Client: The target is electron transfer flavoprotein subunit alpha from Syntrophomonas wolfei subsp. wolfei.

Target sequence: MAGTWIFVEQRDGNIRKVTFEMLSEAKKFGDEVAAVVFGKGVEALAPEFAKYGADKVYVVEDDVFANYNTGAYVAQMVAMINEFKPNAVLFAHTFNGRDFASRLAQKLQLGLATDAIKVEVSAGKGVFTRAIYAGKALAKVEVAGEPVLGTIRPGVCEVGNTAGAGAVVKPAVAATAADVYQTVKSFVPTVSARPELTEADVVVSGGRGCKGPDGIKLVEQLADLLGAAVGGSRASIDSGWLGHELQVGQTGKVVNPNLYVAAGISGAIQHLAGMSSSKFIAAINTDTEAPIFNVSDFGVVADLFKVIPTLVSELKK

Starting minibinder: RKIFIETLEDAFLFLVDLAFAVFDEEEAVKILKKVYKKIQKNNKVKIRLFDKDGEEFDFEDDDE

Here is the predicted structure of the unmutated complex.
């Protein structure tokens, strides 16, 4: 019977409370609820998941899973999804959980709803509610797929007391050492380091409109808040505000992020050649006639010295 | 504290945050129409936005 899977995030046998929140919430969907745990010596945890609602506990033990690593975890989950065909797989919206969920969704070419404060799954569809605009508005994200994928904000579901059967299942280990090496090669270093420009999911770029290092600092502040790479137009490179390695354009780096934010960039053809394939393009520029607005999905005709600080302040709330 | 953009949907919702941070509600809705149409063409998810009173924002094009 297909059901809802809750991926268990554990470290040295310590289970995050959000696991029990999600198990308890999933019992309300009316289908079978399973806990999925990868690790080393983690089978002993299964009774705890059953106590909070797991009807099944999928236990996968191997040295490769001793610590979270994206490649091995995704490879293992793909194999299990193909074999057992769950209706939904839910992750805690944590540093590791969002990375795991997003990489899994990309690998399977499935939709993903993130950071939900409410979730309802039935009949191969999920409706995930997410707070936006500092809680002043709501987004309802409807995901259909085999399986439905989503991440749940810790602390938003109540821990219940309805036990499940807790049947232990031990799938074959599908991940290999090669999967771990691939993950290590692609791992972005510490929080203090920005992503590589050509590999980044988000790029925030500054141009002539930054008017000097102070405008570039605003670009950098926004980029660091978003976990983004920093880029620049030729004008910002030629002015000495940014190093040549950060130039975006025909003669610089070519980028294809999910989001490109162009701050104070006019959109010369050479620059557009480096970024116009970006999935979403947002532009902040004082010139209503700037060519960047012709390629932008979202255009703000305003002073970046007002927009960026306001945005950063709102996002930190 | 960092805000992570992992998916195309996260990028869209960031643009929603940007619009509401900079513009009043009416202007924010107008500016978001193009990106809203773009994300709705993605058949993997459907996104609907609601105000604090539970009323859905209207992103249909005017006859402009």
């Amino acid at each position: 019977m297909a059901g809802t899977w809750i991926f268990v995030e554990q470290r040295d046998g310590n289970i995050r409370k959000v696991t029990f929140e999600m198990l308890s919430e999933a019992k309300k969907f009316g289908d079978e609820v399973a806990a999925v745990v990868f690790g080393k010596g983690v089978e002993a945890l299964a009774p705890e998941f059953a106590k909070y609602g797991a009807d099944k506990v999928y236990v996968v033990e191997d040295d490769v899973f001793a610590n979270y690593n994206t490649g091995a975890y995704v490879a293992q989950m793909v194999a299990m999804i193909n074999e057992f065909k769950p209706n939904a797989v839910l992750f805690a919206h944590t540093f590791n959980g969002r990375d795991f969920a997003s990489r899994l969704a990309q690998k399977l070419q499935l939709g993903l709803a993130t950071d939900a404060i409410k979730v309802e799954v039935s009949a191969g569809k999920g409706v995930f509610t997410r707070a936006i605009y500092a809680g002043k508005a709501l987004a309802k994200v409807e995901v259909a797929g085999e399986p439905v994928l989503g991440t749940i904000r810790p602390g938003v579901c109540e821990v219940g007391n309805t036990a499940g059967a807790g049947a232990v299942v031990k799938p074959a280990v599908a991940a290999t050492a090669a999967d771990v090496y691939q993950t290590v090669k692609s791992f972005v270093p510490t929080v203090s380091a920005r992503p590589e420009l050509t590999e980044a999911d988000v790029v925030v770029s500054g141009g002539r409109g930054c008017k000097g290092p102070d405008g570039i600092k605003l670009v950098e502040q926004l980029a660091d808040l978003l976990g983004a790479a920093v880029g620049g137009s030729r004008a910002s490179i030629d002015s000495g505000w940014l190093g040549h390695e950060l130039q975006v354009g025909q003669t610089g780096k070519v980028v294809n992020p999910n989001l490109y934010v162009a701050a104070g960039i006019s959109g010369a053809i050479q620059h557009l050649a480096g970024m116009s394939s970006s999935k979403f393009i947002a532009a902040i520029n004082t010139d209503t006639e700037a060519p960047i607005f012709n390629v932008s999905d979202f255009g703000v005709v305003a002073d970046l010295f007002k927009v960026i600080p306001t945005l950063v302040s709102e996002l930190k709330k | 504290r960092k805000i992570f953009i992992e998916t195309l949907e996260d990028a869209f919702l960031f643009l929603v945050d940007l619009a509401f941070a900079v513009f009043d509600e009416e202007e924010a809705v107008k500016i978001l129409k193009k990106v809203y149409k773009k994300i709705q063409k993605n058949n993997k998810v459907k996104i609907r936005l609601f105000d604090k009173d539970g009323e859905e924002f209207d992103f249909e094009d005017d006859d402009e």

Consultant: Every structure and outcome here is a computed prediction, not a measurement.

Client: For the first trial, does F to W at position 4 make predicted binding better or worse?

Consultant: Better; predicted binding improves. In a binder loop, F4 rests against target F95 and R98. W4 keeps both and reaches target H93 and T94, so its larger ring probably covers this patch more fully. This variant becomes the parent sequence, the best design so far.

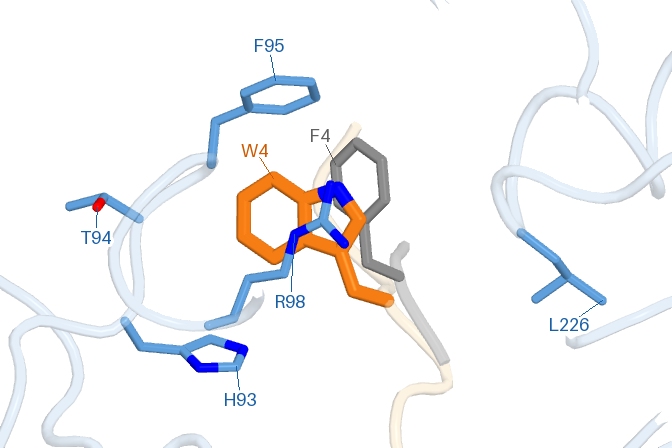
F to W at position 4, old side chain gray and new orange, with target H93, T94, F95 and R98 in blue. Each close-up shows one of several predicted models, with close polar atoms joined by dashes; only those that persist from model to model count as bonds in the text.

Client: How would binding shift with V to A at position 35?

Consultant: It is predicted to strengthen. In the binder's second helix, both residues touch target F280 and D297, but alanine adds a backbone hydrogen bond to D297. A smaller side chain may let the helix settle closer. The edit is kept.

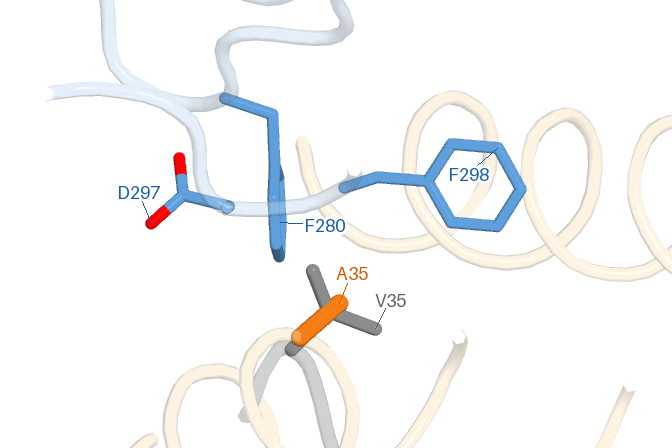
V to A at position 35, with target F280, D297 and F298.

Client: Is A to L at position 19 a gain-of-affinity edit?

Consultant: No, it sharply reduces predicted affinity. This first-helix position meets target F298 either way, while binder A35 loses its packing against target D297. Leucine may be too bulky to sit here without displacing the helices. Alanine stays.

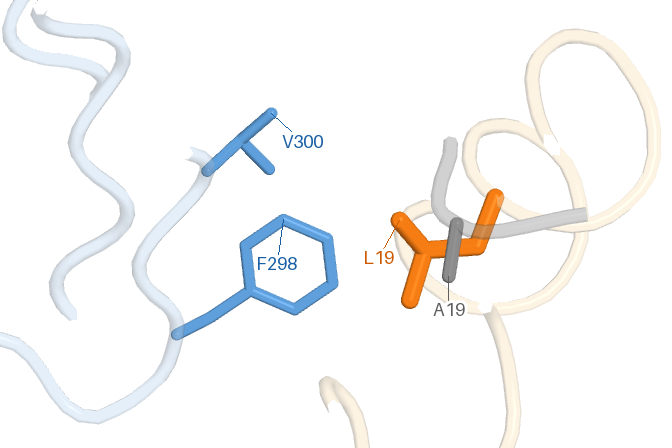
A to L at position 19, with target F298 and V300.

Client: I'm deciding whether to order A to K at position 35. Is it better or worse than the parent sequence?

Consultant: Far worse; predicted binding drops. Lysine forms a salt bridge with target D297, but the backbone bond there disappears, as does binder K34's hydrogen bond to target S296. Close approach seems to matter more than charge pairing, and alanine remains.

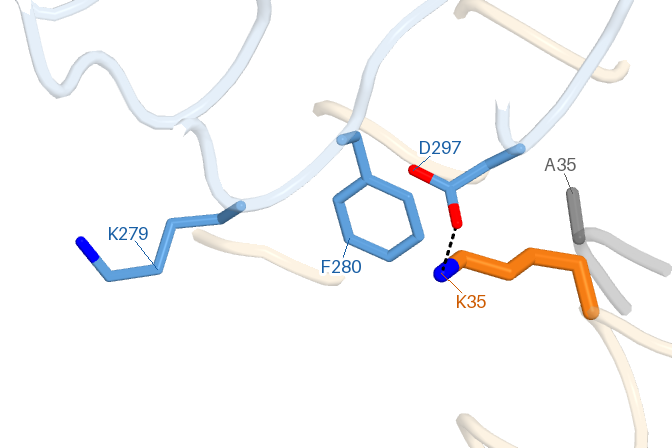
A to K at position 35, with target K279, F280 and D297.

Client: How would binding respond to L to N at position 15?

Consultant: It is expected to weaken greatly. From the first helix, binder L15 lies against hydrophobic target residues L259, F280 and F298. Asparagine loses L259, and burying its polar amide is probably costly. The edit is dropped.

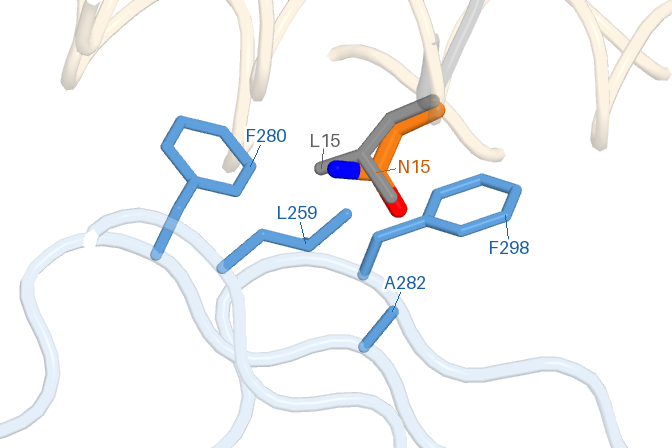
L to N at position 15, with target L259, F280 and F298.

Client: Does L to M at position 8 gain affinity?

Consultant: No, predicted affinity is essentially unchanged. Early in the first helix, either side chain touches target K279 and F280. The parent sequence keeps leucine.

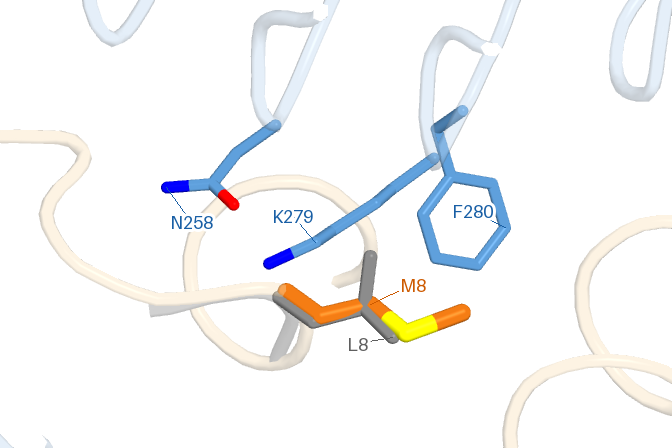
L to M at position 8, with target N258, K279 and F280.

Client: Is binding better or worse with E to R at position 9?

Consultant: Much worse, by prediction. Binder E9, in the first helix, only grazes target L112, whereas arginine hydrogen-bonds to that residue's backbone. However, binder W4 loses target H93 and T94, and binder E6 loses its packing with target S102. Disturbing that loop may outweigh the new bond. Glutamate stays.

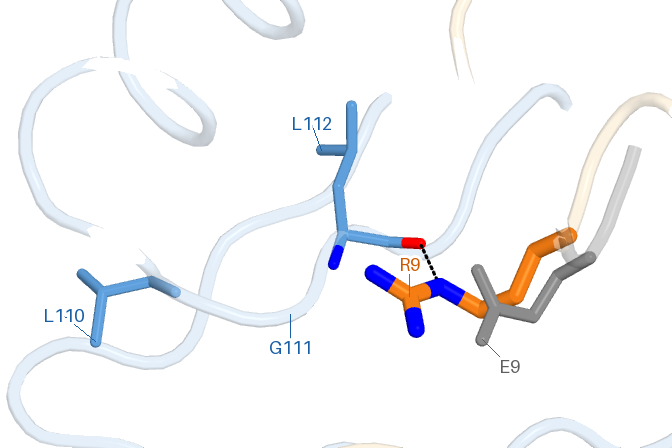
E to R at position 9, with target L110, G111 and L112.

Client: What if the binder takes on L to W at position 15?

Consultant: Modelled binding weakens. Tryptophan keeps leucine's partners and adds target V261, A282 and L311, but binder K38 and I39 lose target F280. The large ring may push the second helix aside. Leucine, apparently suitable in both size and hydrophobicity, stays.

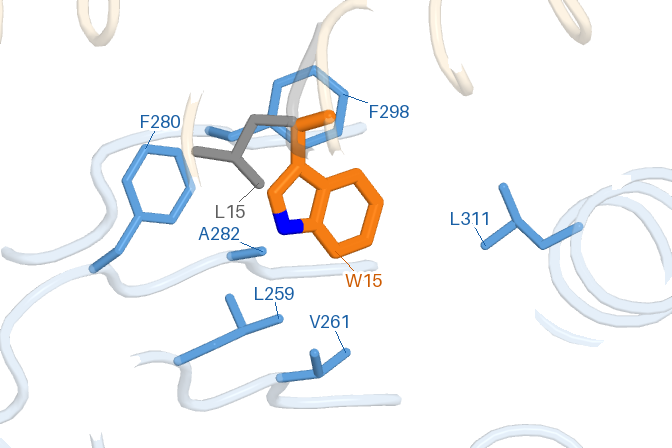
L to W at position 15, with target L259, V261, F280, A282, F298 and L311.

Client: Do I to K at position 3, L to P at position 8 and L to F at position 13 together raise affinity?

Consultant: Yes, predicted affinity improves. In the binder's loop, K3 trades packing against target L225 for a backbone hydrogen bond. Binder P8 keeps target K279 but loses F280; proline is often tolerated at a helix start. Further along that helix, F13 retains target R130 and adds I132, A139 and V141, a hydrophobic surface suited to a ring. All three are carried forward, though none can be credited alone.

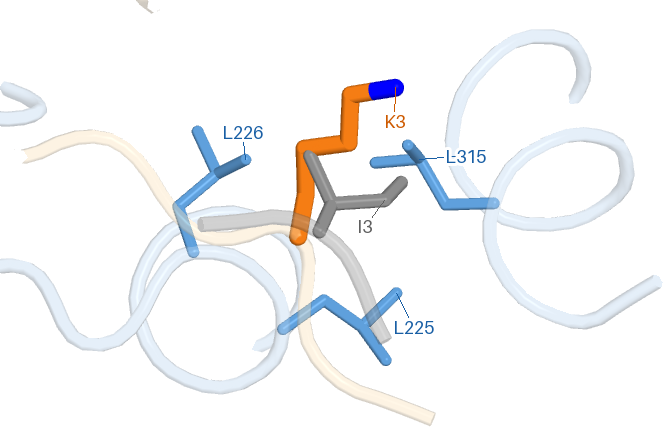
I to K at position 3, with target L225, L226 and L315.

Client: Does E to D at position 6 bind better or worse than this parent sequence?

Consultant: Better; computed binding improves. This loop residue switches its salt bridge from target R103 to R98 and no longer sits near the negative target D99, although D201 remains close. Binder W4 also regains target H93 and T94. The shorter acid probably fits these mixed charges better, and it joins the parent sequence.

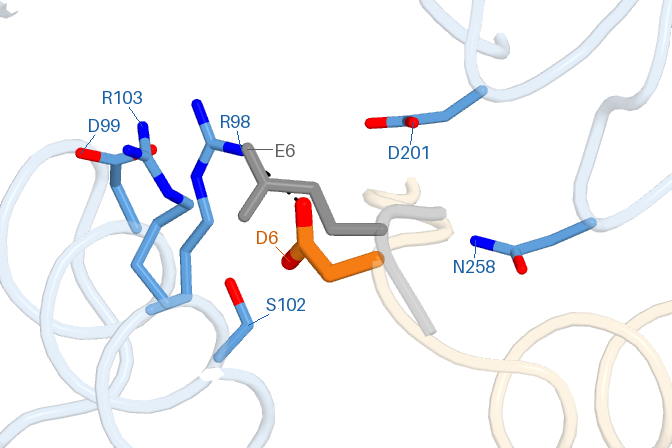
E to D at position 6, with target R98, D99, R103 and D201.

Client: How would binding shift with P to R at position 8, F to L at position 20 and R to Q at position 48?

Consultant: It is predicted to hold about level. Binder position 8 still meets target K279 and F280, and first-helix position 20 still meets target Y133. Position 48, in the binder's strand, bonds to target K140 through its backbone, which either residue can supply. Offsetting effects remain possible, and none of the edits is kept.

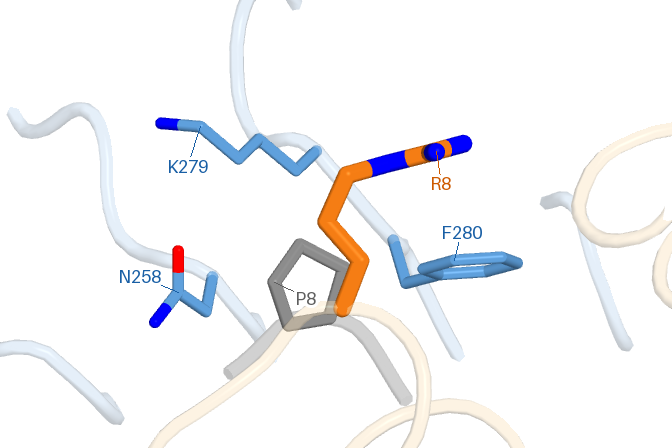
P to R at position 8, with target N258, K279 and F280.

Client: Is A to R at position 35 a gain-of-affinity edit?

Consultant: No, it reduces predicted affinity. Arginine makes a salt bridge with target D297 and hydrogen bonds to the S296 and D297 backbone. It gives up alanine's contact with target F280 and the backbone-to-backbone bond. As with lysine, length probably prevents a close fit, so alanine stays.

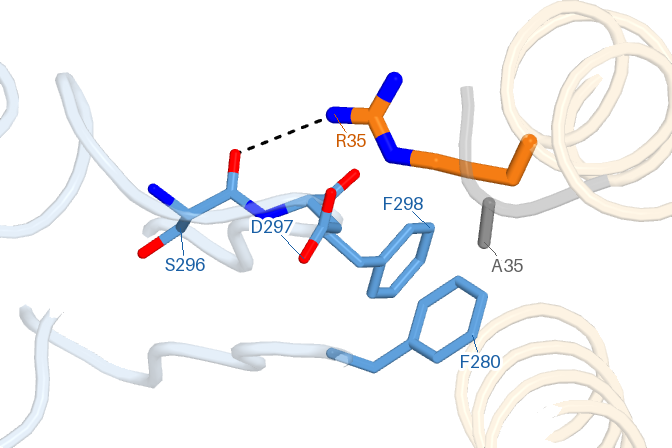
A to R at position 35, with target F280, S296 and D297.

Client: Suppose I order A to P at position 11, A to G at position 35 and K to R at position 38. Better or worse?

Consultant: Worse; predicted binding drops steeply. Binder P11 loses target N258, and binder G35 hardly reaches target F280 and D297. In the second helix, R38 preserves lysine's contacts with target K279, F280 and D297. Proline and glycine can both destabilize helices, but this trial cannot apportion blame. The parent sequence stands.

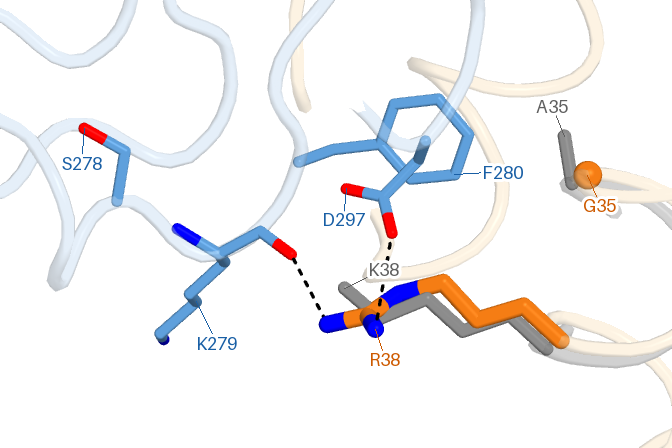
K to R at position 38 and A to G at position 35, with target K279, F280 and D297.

Client: How would P to E at position 8 shift binding?

Consultant: Hardly at all, by prediction. Glutamate lies against target K279 and F280 as proline does, without forming a salt bridge to the lysine. Proline remains.

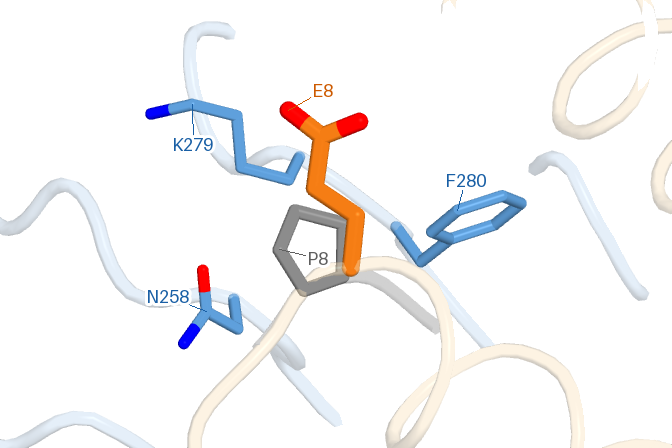
P to E at position 8, with target N258, K279 and F280.

Client: Does I to V at position 31 increase affinity?

Consultant: No, modelled affinity is about the same. Both reach target F298 from the second helix, suggesting that isoleucine's extra carbon adds little. The edit is not adopted.

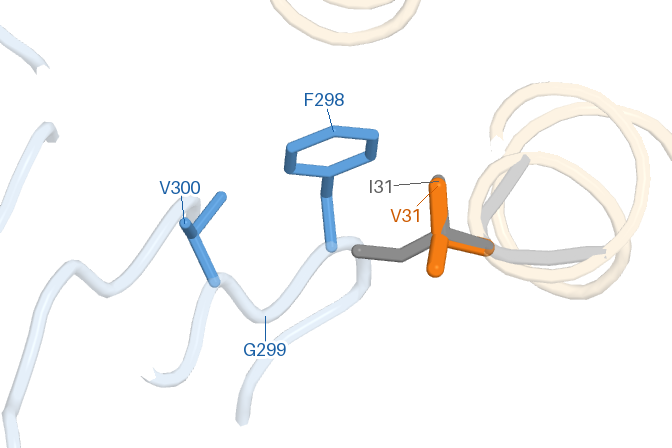
I to V at position 31, with target F298, G299 and V300.

Client: Is K to I at position 2 better or worse?

Consultant: Neither; predicted binding is about the same. In the binder's opening loop, lysine only skims target D224, L225 and G227, and isoleucine merely brushes L225, so little seems at stake. Lysine stays.

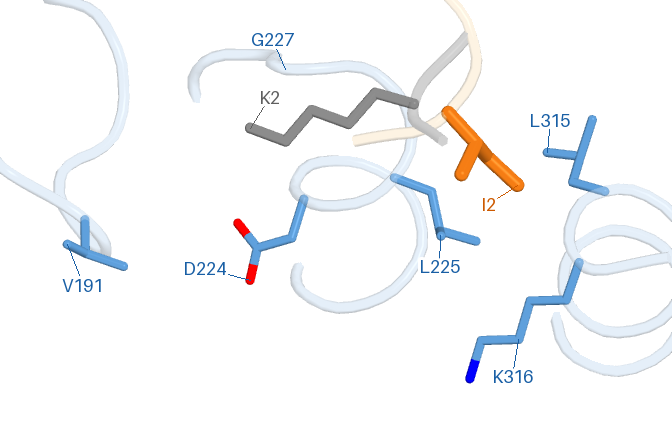
K to I at position 2, with target D224, L225 and G227.

Client: Which design is best overall?

Consultant: The one combining I to K at position 3, F to W at position 4, E to D at position 6, L to P at position 8, L to F at position 13 and V to A at position 35. It is predicted to bind far better than the start, with a confidently modelled interface.

Final sequence: RKKWIDTPEDAFFFLVDLAFAVFDEEEAVKILKKAYKKIQKNNKVKIRLFDKDGEEFDFEDDDE

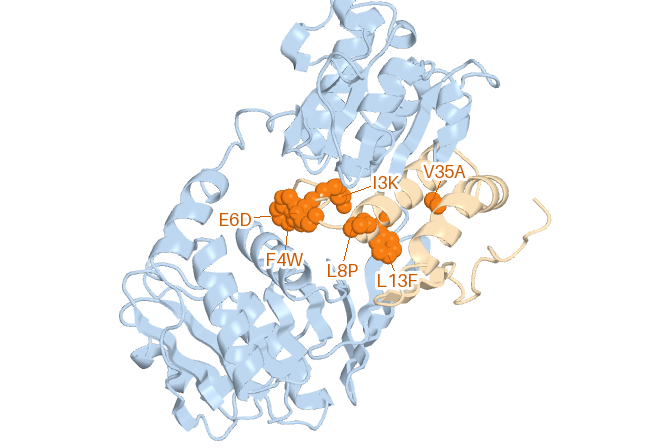
The final complex, with the target pale blue, the binder pale orange and the changed side chains as orange spheres.

Client: What does this target want from a binder?

Consultant: The predictions favor hydrophobic helix faces against target L259, F280 and F298, with closely matched sizes: leucine at binder position 15 and alanine at 19 and 35. In the binder's loop, they favor a large aromatic at 4, against target H93 to F95, and a short acid at 6, near target R98. Phenylalanine at 13 broadens hydrophobic contact, though its support comes only from a combined trial. Binder D10's salt bridge to target R130, binder F14's hydrophobic contacts and the strand pairing along target L138 to E142 persist, but their contributions are untested.

Binder positions 2, 8 and 31 appear tolerant of the edits tried. The predictions argue against a polar or oversized residue at 15, added bulk at 19, long basic side chains at 35, arginine at 9, and the combination that puts proline at 11 and glycine at 35. A new bond or contact may not pay off when it disturbs neighboring ones.